The target is an NAD(P)-binding domain-containing protein from Lentilactobacillus senioris, and the binder is a minibinder of 87 residues.

Target sequence: MVLGAASPVSELVIEDLETNADVEYVFYNSDVVTPNELQVMLKGVNVIYCNLPAEDIDQNILTVFEVLRSQQQVLDRFVLLTEVGVNGELNDQAQLTAEQQEIRWQQQYAIKIIDEEEINYTVIRQSPLTRQSTGKLTIYQEGEPMPLGTVSITNVAQISLEAIFTEQFVNQSIGLLDHLTTEEAK

Starting binder, the first reference: SFEERIKELEAIDLDSSDSREEFYEKAERYLEILRKNLIAESELGRYAIEKHERIVEKAKEEDSPEKRKLVLVALKSHLFRVKRAAQ

In silico complex, binder last:
Amino acid sequence: MVLGAASPVSELVIEDLETNADVEYVFYNSDVVTPNELQVMLKGVNVIYCNLPAEDIDQNILTVFEVLRSQQQVLDRFVLLTEVGVNGELNDQAQLTAEQQEIRWQQQYAIKIIDEEEINYTVIRQSPLTRQSTGKLTIYQEGEPMPLGTVSITNVAQISLEAIFTEQFVNQSIGLLDHLTTEEAK
Amino acid sequence: SFEERIKELEAIDLDSSDSREEFYEKAERYLEILRKNLIAESELGRYAIEKHERIVEKAKEEDSPEKRKLVLVALKSHLFRVKRAAQ
């Protein structure tokens, strides 16, 4: 299931899913999840790819997992896209406005909820998106400091598909950033 | 116990307007007791309690059967995590 289908990254992910004859997919048309709709739509779902907006993501994740638990439903993978900074990797706490801190807490709480469910998950911490594809993707592990920068929509979509379809990044929090190559930096 | 309070909330007919006041009174009382008994030693832990209080507050402002169900879902999910943290 794809949550947050309106994102440019999600559009690329959905395009790939549509061309794969071995995959059944369903996507949720709202940025706000409801228990009644989820109870129906989650039946038979093995993988959730969640790219919902950061606002109230913690409440949406609470709802998703309570429905899964009430149906005794098991997932193969839960993939969550977040902003960078949720692991403290930017060391920018003092620079956040109150509104920015609230959005960060919502994402941090969503991650805590997922981690406590004892399922296979992947957290993808994305740098600000760019449509330019001029950098080399660097993947940052949980606990690594991370510089400021951008990441291409294409690179995030590719990593998303790897997390959905492969055993890569299981129970990991990874940060995504494009670096200019040495030749490009000149 | 917190489990017994959640069972009381589950027993309430969420579709009935007649039980609206009872539902929110019990939900707010549950969170009040939880806040008194929870040792929140982190900003995220304190945020989590405050988030659940805001979920209830927002639901009361625009009450509906759907909003009451969202409240119940949120409280059950939080109880699950509180119990795991105690282990």

Every structure and every change in binding described here was computed by a structure prediction model, and nothing was measured in the lab.

The first candidate carried A48P/S77F, and the model gave reason to expect much weaker binding to the target than with the reference, the best design so far. A48 sits on the binder's helix 3, where its small methyl group rested against the target's Y109. S77, on helix 4, only grazed the target's L62, E66 and R69. The model found no reliable placement for the variant, so its new contacts can't be read. A likely reason is that proline disrupts a helix from within, though phenylalanine's extra bulk at 77 may also have hurt. The reference stayed as it was.

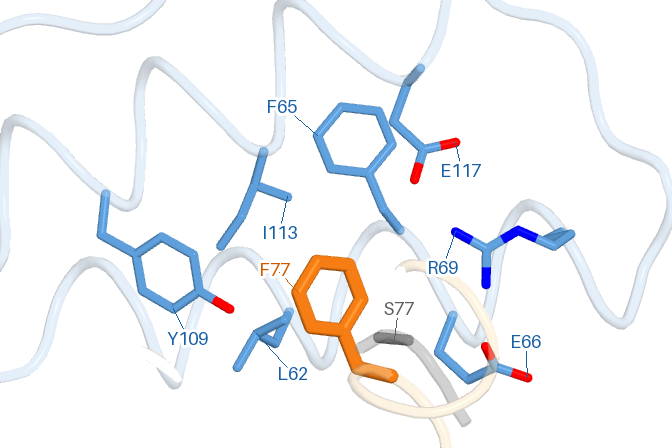
S77F in close-up, laid onto the earlier design's pose, with the old side chain gray, the new one orange, and the target's L62, E66 and R69 among the residues in blue. The close-ups each come from a single predicted structure, whose polar contacts are dashed; the text goes by what most predictions agree on, which may be fewer bonds.

Next came Y47I/I55Y, with a predicted effect that was strongly unfavorable for binding. On helix 3, the binder's Y47 had hydrogen-bonded to the target's D58 and lain against W105, Q106 and Y109, while I55 touched Q59. Once again the predicted complex was too uncertain to show what replaced those contacts. Isoleucine has neither a ring nor a hydroxyl, which probably counted against it at 47, but I55Y was changed at the same time and may share the blame. Neither substitution was kept.

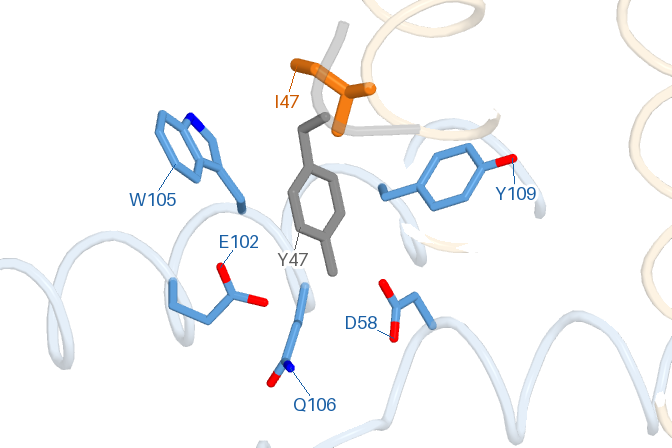
Y47I laid onto the earlier design's pose, beside the target's D58, W105, Q106 and Y109.

For L44R/V73L, predicted binding moved sharply downward relative to the reference. The binder's L44, on helix 3, had been in contact with the target's Q108, Y109 and K112. V73, on helix 4, had nestled against P35, T63 and E66. No dependable pose emerged for the pair. Arginine brings a positive charge close to the target's K112, so repulsion is a plausible cause, although the longer leucine at 73 can't be cleared. The reference was unchanged.

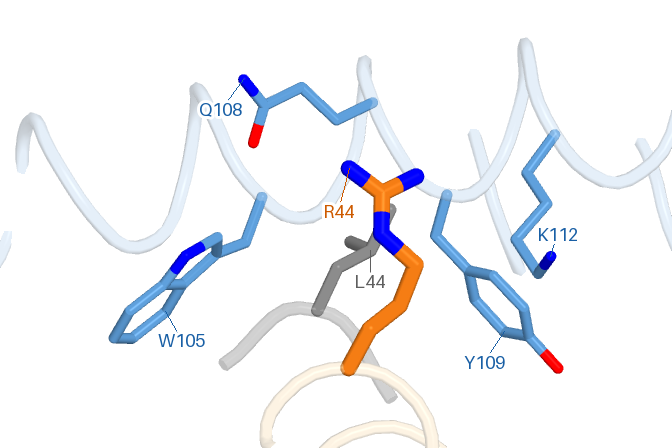
L44R laid onto the earlier design's pose, near the target's Q108, Y109 and K112.

The candidate with L44M/A48G was predicted to bind about as tightly as the reference. M44 kept the contacts with the target's Q108, Y109 and K112 and added W105, while G48 was left with only a faint touch on Y109. Elsewhere, the binder's Y47 gained a hydrogen bond to E102 and the backbone of S77 gained one to E66, but R81 lost its hydrogen bond to Y109. Methionine is flexible and nonpolar like leucine, which may be why position 44 accepted it. With no predicted gain, the pair was not carried forward.

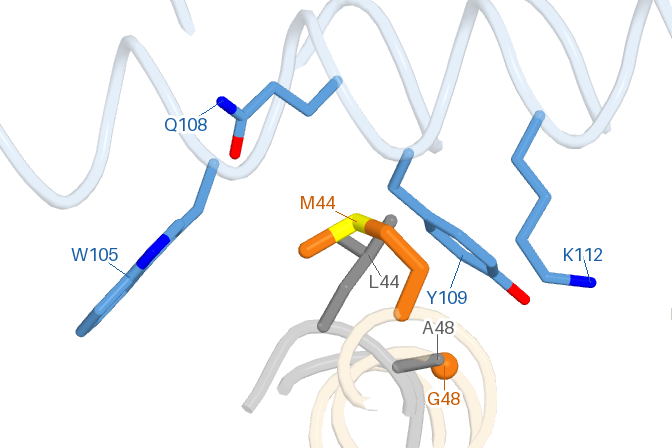
L44M/A48G alongside the target's W105, Q108, Y109 and K112.

The binder with Y47L/R84H was predicted to underperform the reference by a wide margin. Y47 was still the tyrosine bonded to the target's D58 and resting on W105, Q106 and Y109. R84, near the end of helix 4, used its side chain to hydrogen-bond to the backbone of E116 and formed a salt bridge with E118. The variant's pose was not trustworthy enough to compare. Leucine lacks tyrosine's ring and hydroxyl, and histidine is a weaker positive partner for an acidic patch, so either change could have contributed. The reference remained in place.

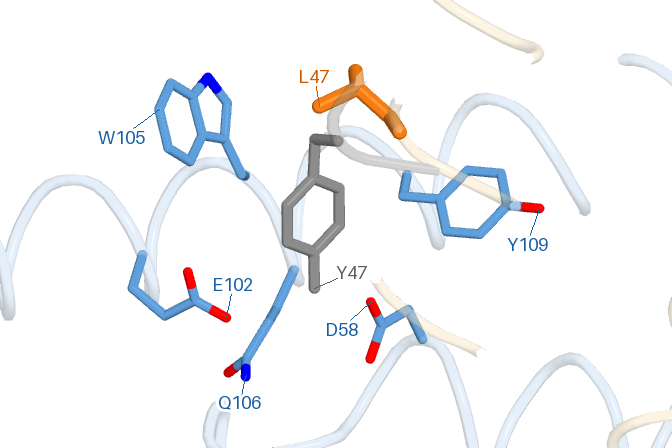
Y47L laid onto the earlier design's pose, facing the target's D58, W105, Q106 and Y109.

With Y47W/H52Q, there was reason to expect far weaker binding, according to the model. This pair kept an aromatic ring at 47, but a larger one without the hydroxyl. H52, one helical turn further along, had hydrogen-bonded to the target's Y109 and touched both Y109 and L62. The prediction offered no firm interface for the new side chains. It may be that an aromatic ring alone is not enough at 47, but the simultaneous loss of H52 keeps that open. Both original residues were retained.

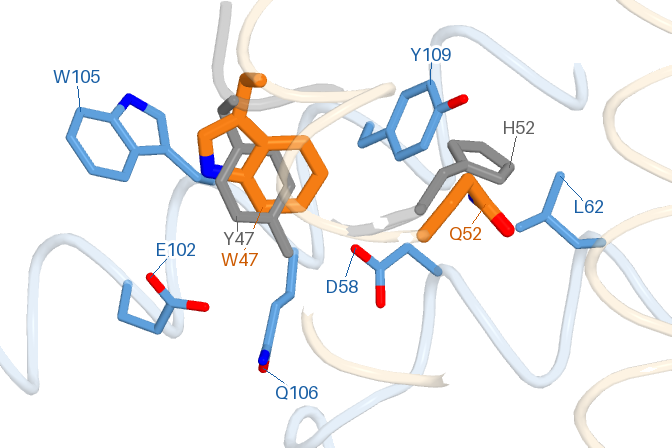
Y47W/H52Q laid onto the earlier design's pose, with the target's D58, L62, W105 and Y109 among the residues drawn.

The effect of H52R/R84N was predicted to be strongly unfavorable for binding. It replaced the same histidine that met the target's L62 and Y109, and the same arginine that reached E116 and E118. The resulting pose was too doubtful to interpret. Asparagine is short and uncharged, so it could not have kept the salt bridge with E118, which is one probable cost. Whether the bulkier, charged R52 also did harm can't be separated out. The reference was not altered.

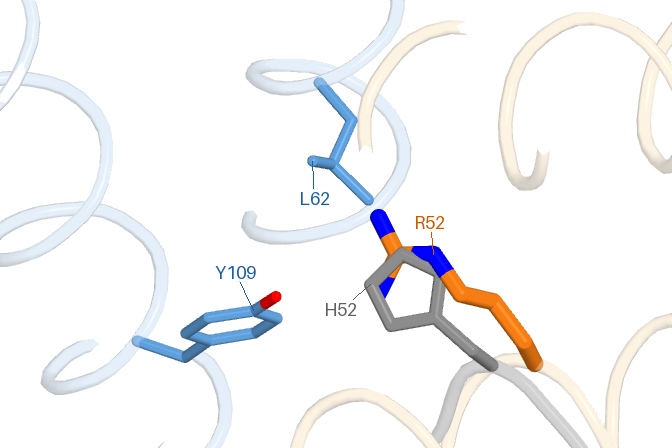
H52R laid onto the earlier design's pose, next to the target's L62 and Y109.

For L44I/R84K, predicted binding moved upward relative to the reference. I44 held the same contacts with the target's Q108, Y109 and K112 that leucine had. K84 kept its side-chain hydrogen bond to the backbone of E116 and its contact with E118, but not the salt bridge with E118. Around them, the binder's Y47 gained a hydrogen bond to E102, while R81 traded its salt bridge with E116 for one with E117 and lost its hydrogen bond to Y109. With gains and losses on both sides, the contacts don't clearly explain the improvement. Both substitutions were carried forward into a new reference.

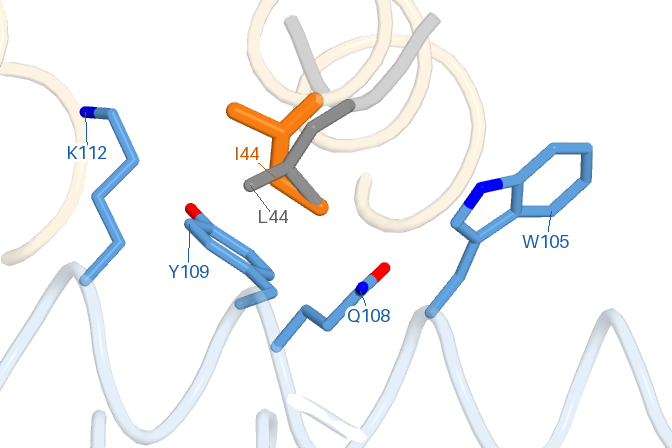
L44I beside the target's W105, Q108, Y109 and K112.

Y47I/K58Q was then predicted to bind the target much less tightly than the new reference. By this point the binder's Y47 had hydrogen bonds to both D58 and E102 on the target, as well as contacts with W105, Q106 and Y109. K58, further along helix 3, formed a salt bridge with D56. No convincing placement was predicted for the variant. Isoleucine can't make tyrosine's hydrogen bonds and glutamine can't make lysine's salt bridge, so both losses are reasonable suspects. Y47 and K58 stayed.

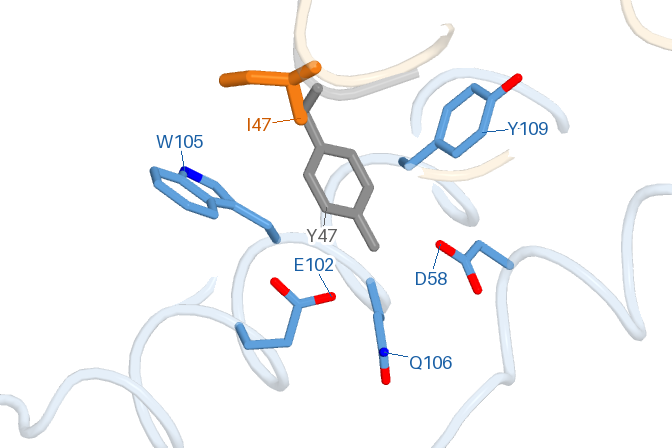
Y47I laid onto the earlier design's pose, near the target's D58, E102, W105 and Y109.

The binder with K51R, a single substitution, was predicted to outbind the reference. K51 sits in the middle of helix 3, and its salt bridges with the target's D56 and D58 were both preserved by arginine, which also reached Q106. There were costs nearby: Y47 lost its hydrogen bond to D58, K58 its salt bridge with D56, and K76 its salt bridge with E66. Arginine's broad, charged head group may simply suit this acidic spot better than lysine's. Because nothing else was changed, the predicted gain belongs to K51R, and it was carried forward.

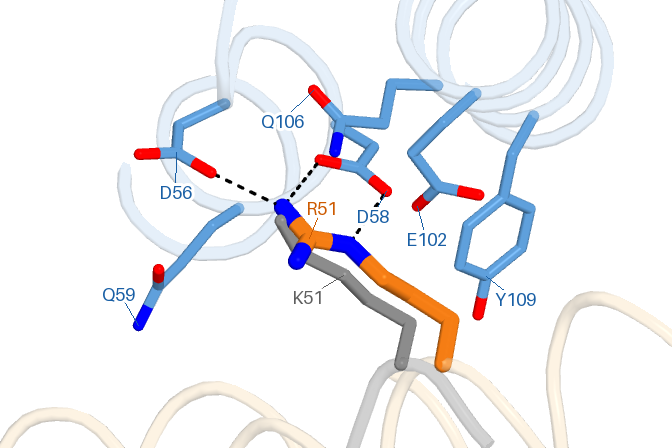
K51R among the target's D56, D58, Q106 and Y109.

V73H, also alone, gave reason to expect weaker binding in the model. On helix 4, the binder's V73 touched the target's P35, T63 and E66. Histidine kept P35 and E66 but lost T63, and K84 lost its hydrogen bond to the backbone of E116. The likeliest reading is that this spot favors a compact, nonpolar side chain over a polar ring. Valine was kept.

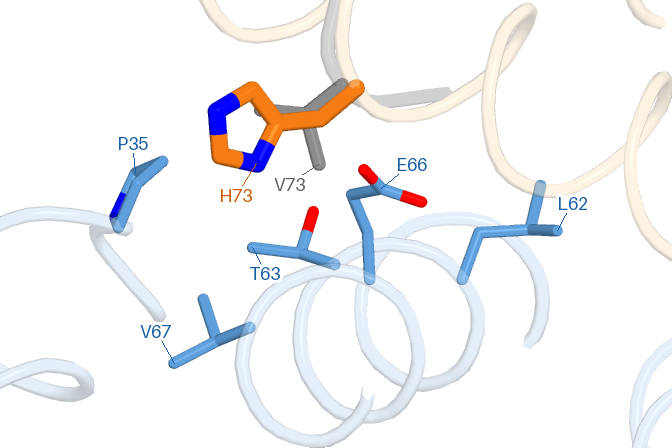
V73H beside the target's P35, T63 and E66.

V73D/A74F was predicted to be strongly unfavorable for binding. D73 was left touching only E66 on the target, a residue of the same negative charge, and contact with P35 and T63 disappeared. F74 merely brushed L62, just as alanine had. The binder's L70 also lost its contact with P35, and K84 its hydrogen bond to the backbone of E116. Repulsion between D73 and E66 is a sensible explanation, though A74F was never tested apart from it. The reference held.

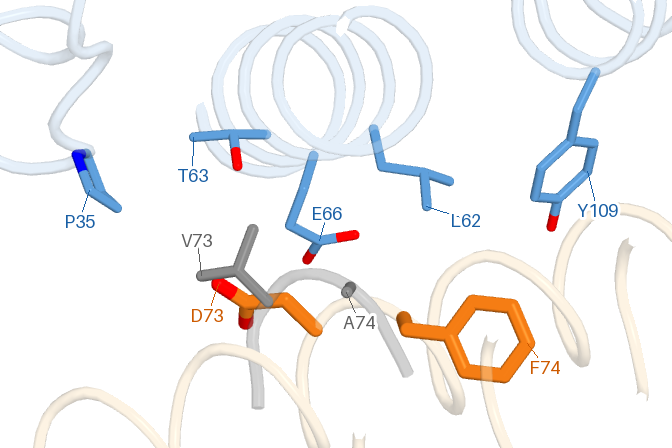
V73D/A74F with the target's P35, L62, T63 and E66.

For Y47M/A74Y, predicted binding fell far below that of the reference. Y47 was now hydrogen-bonded to the target's E102 and rested on E102, W105, Q106 and Y109, while A74 hardly met L62. The model settled on no reliable pose. Methionine is flexible and nonpolar but has no ring or hydroxyl, which probably mattered at 47, with the caveat that a bulky tyrosine arrived at 74 in the same step. Neither was adopted.

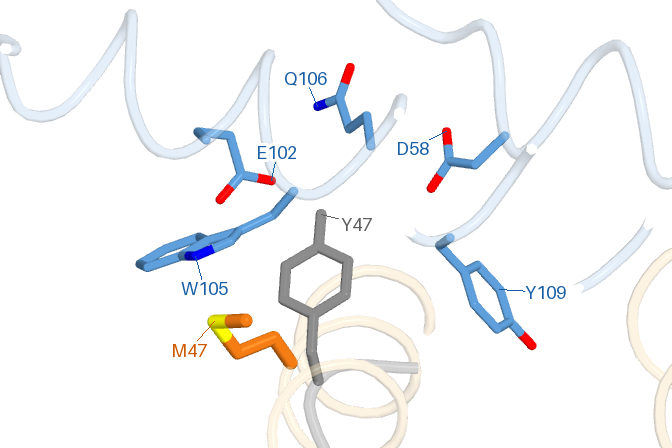
Y47M laid onto the earlier design's pose, facing the target's E102, W105, Q106 and Y109.

Taken alone, I44L was predicted to bind the target about as tightly as the reference. This restored the starting residue at 44, and leucine touched the same W105, Q108, Y109 and K112 as isoleucine. The two side chains are equal in size and greasiness, which fits the tie. It also hints that R84K mattered more than L44I in their earlier joint gain, though the background had since changed. Isoleucine stayed in the reference.

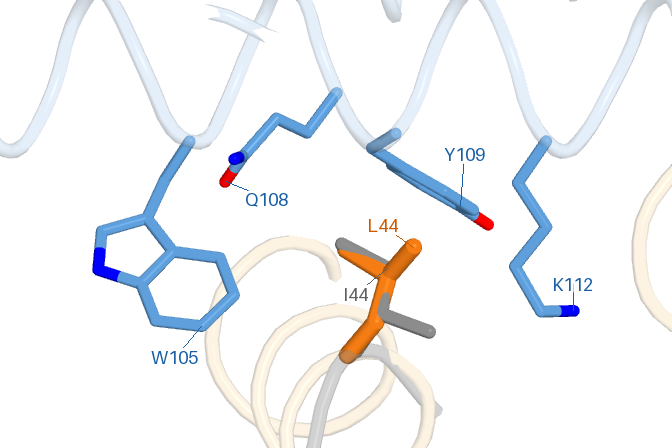
I44L against the target's W105, Q108, Y109 and K112.

The binder with F80W/R81Q was predicted to outbind the reference. Both positions lie on helix 4. F80 had touched the target's R69, and W80 added E117. R81 had paired with E116 in a salt bridge and touched I113; Q81 kept I113 and swapped the salt bridge for a hydrogen bond to E117. In addition, the binder's R51 gained contact with Y109, and K76 regained its salt bridge with E66. Tryptophan's larger surface may have helped, but the two substitutions were never separated. Both were carried forward.

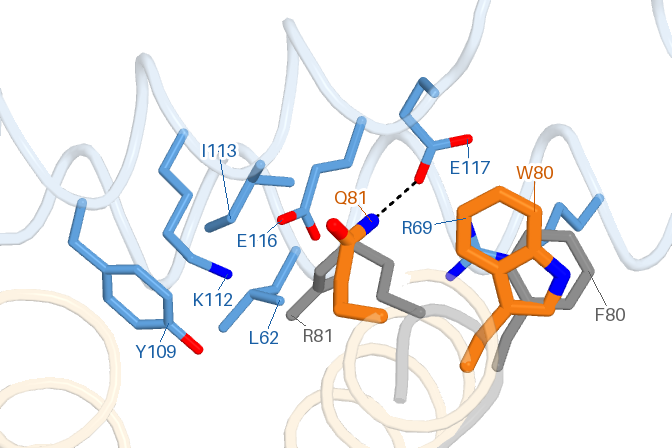
F80W/R81Q near the target's R69, I113, E116 and E117.

With A48G/V73F, predicted binding moved downward relative to the reference. G48 was reduced to a slight touch on the target's Y109. F73 kept P35 and E66 and picked up V67, but lost T63. The binder's K69 gained a hydrogen bond to N36, while R51 lost its contact with Y109. Since A48G had been part of a neutral pair earlier, the oversized ring at 73 is the stronger suspect, though not a proven one. The reference kept A48 and V73.

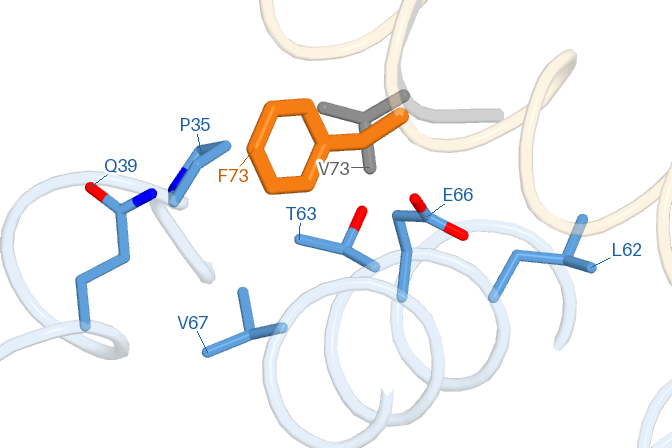
V73F beside the target's P35, T63, E66 and V67.

The overall best was therefore the starting design plus L44I, R84K, K51R, F80W and R81Q, and it was predicted to bind far better than the start.

Final binder: SFEERIKELEAIDLDSSDSREEFYEKAERYLEILRKNLIAESEIGRYAIERHERIVEKAKEEDSPEKRKLVLVALKSHLWQVKKAAQ

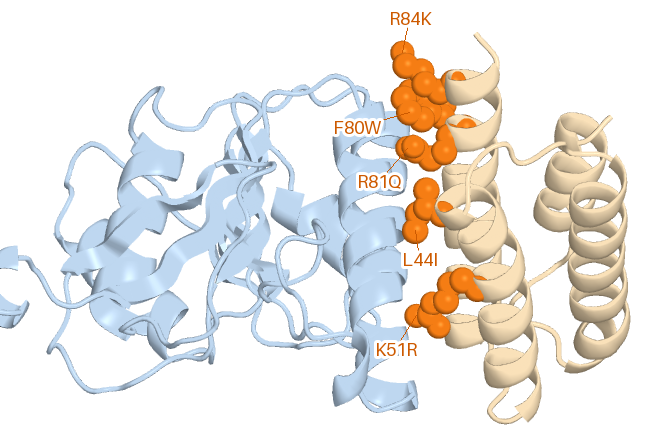
The whole final complex, with the target in pale blue, the binder in pale orange, and the side chains that differ from the start as orange spheres.

What the predictions favor is a two-helix surface that combines greasy contacts with well-placed positive charge. On helix 3, position 47 looks like it needs tyrosine: it meets the target's E102, W105 and Y109, and isoleucine, leucine, methionine and tryptophan all came out far worse, though always alongside a second change. Position 44 wants a nonpolar side chain against W105, Y109 and K112. Leucine and isoleucine were interchangeable there and methionine was tolerated, while arginine appeared in a pair that fared badly. Position 48 should stay small and, most likely, free of proline. H52 is probably best left alone.

Charge matters because this face of the target is rich in acids. Position 51 favors arginine, facing D56 and D58, the clearest single gain of the run. Position 84 seems to want a long, positively charged side chain near E116 and E118, and lysine was part of an improvement. R54 and K76 pair with E102 and E66, but neither was tested. Yet more charge is not always better, since glutamine at 81 came with a predicted gain.

On helix 4, position 73 favors valine against P35, T63 and E66. Histidine alone weakened predicted binding, and the pairs containing leucine, aspartate or phenylalanine also lost ground. Position 80 can hold a large aromatic, with tryptophan reaching both R69 and E117. The things to avoid are negative charge beside E66, bulk at 73, and any trade that costs the tyrosine at 47.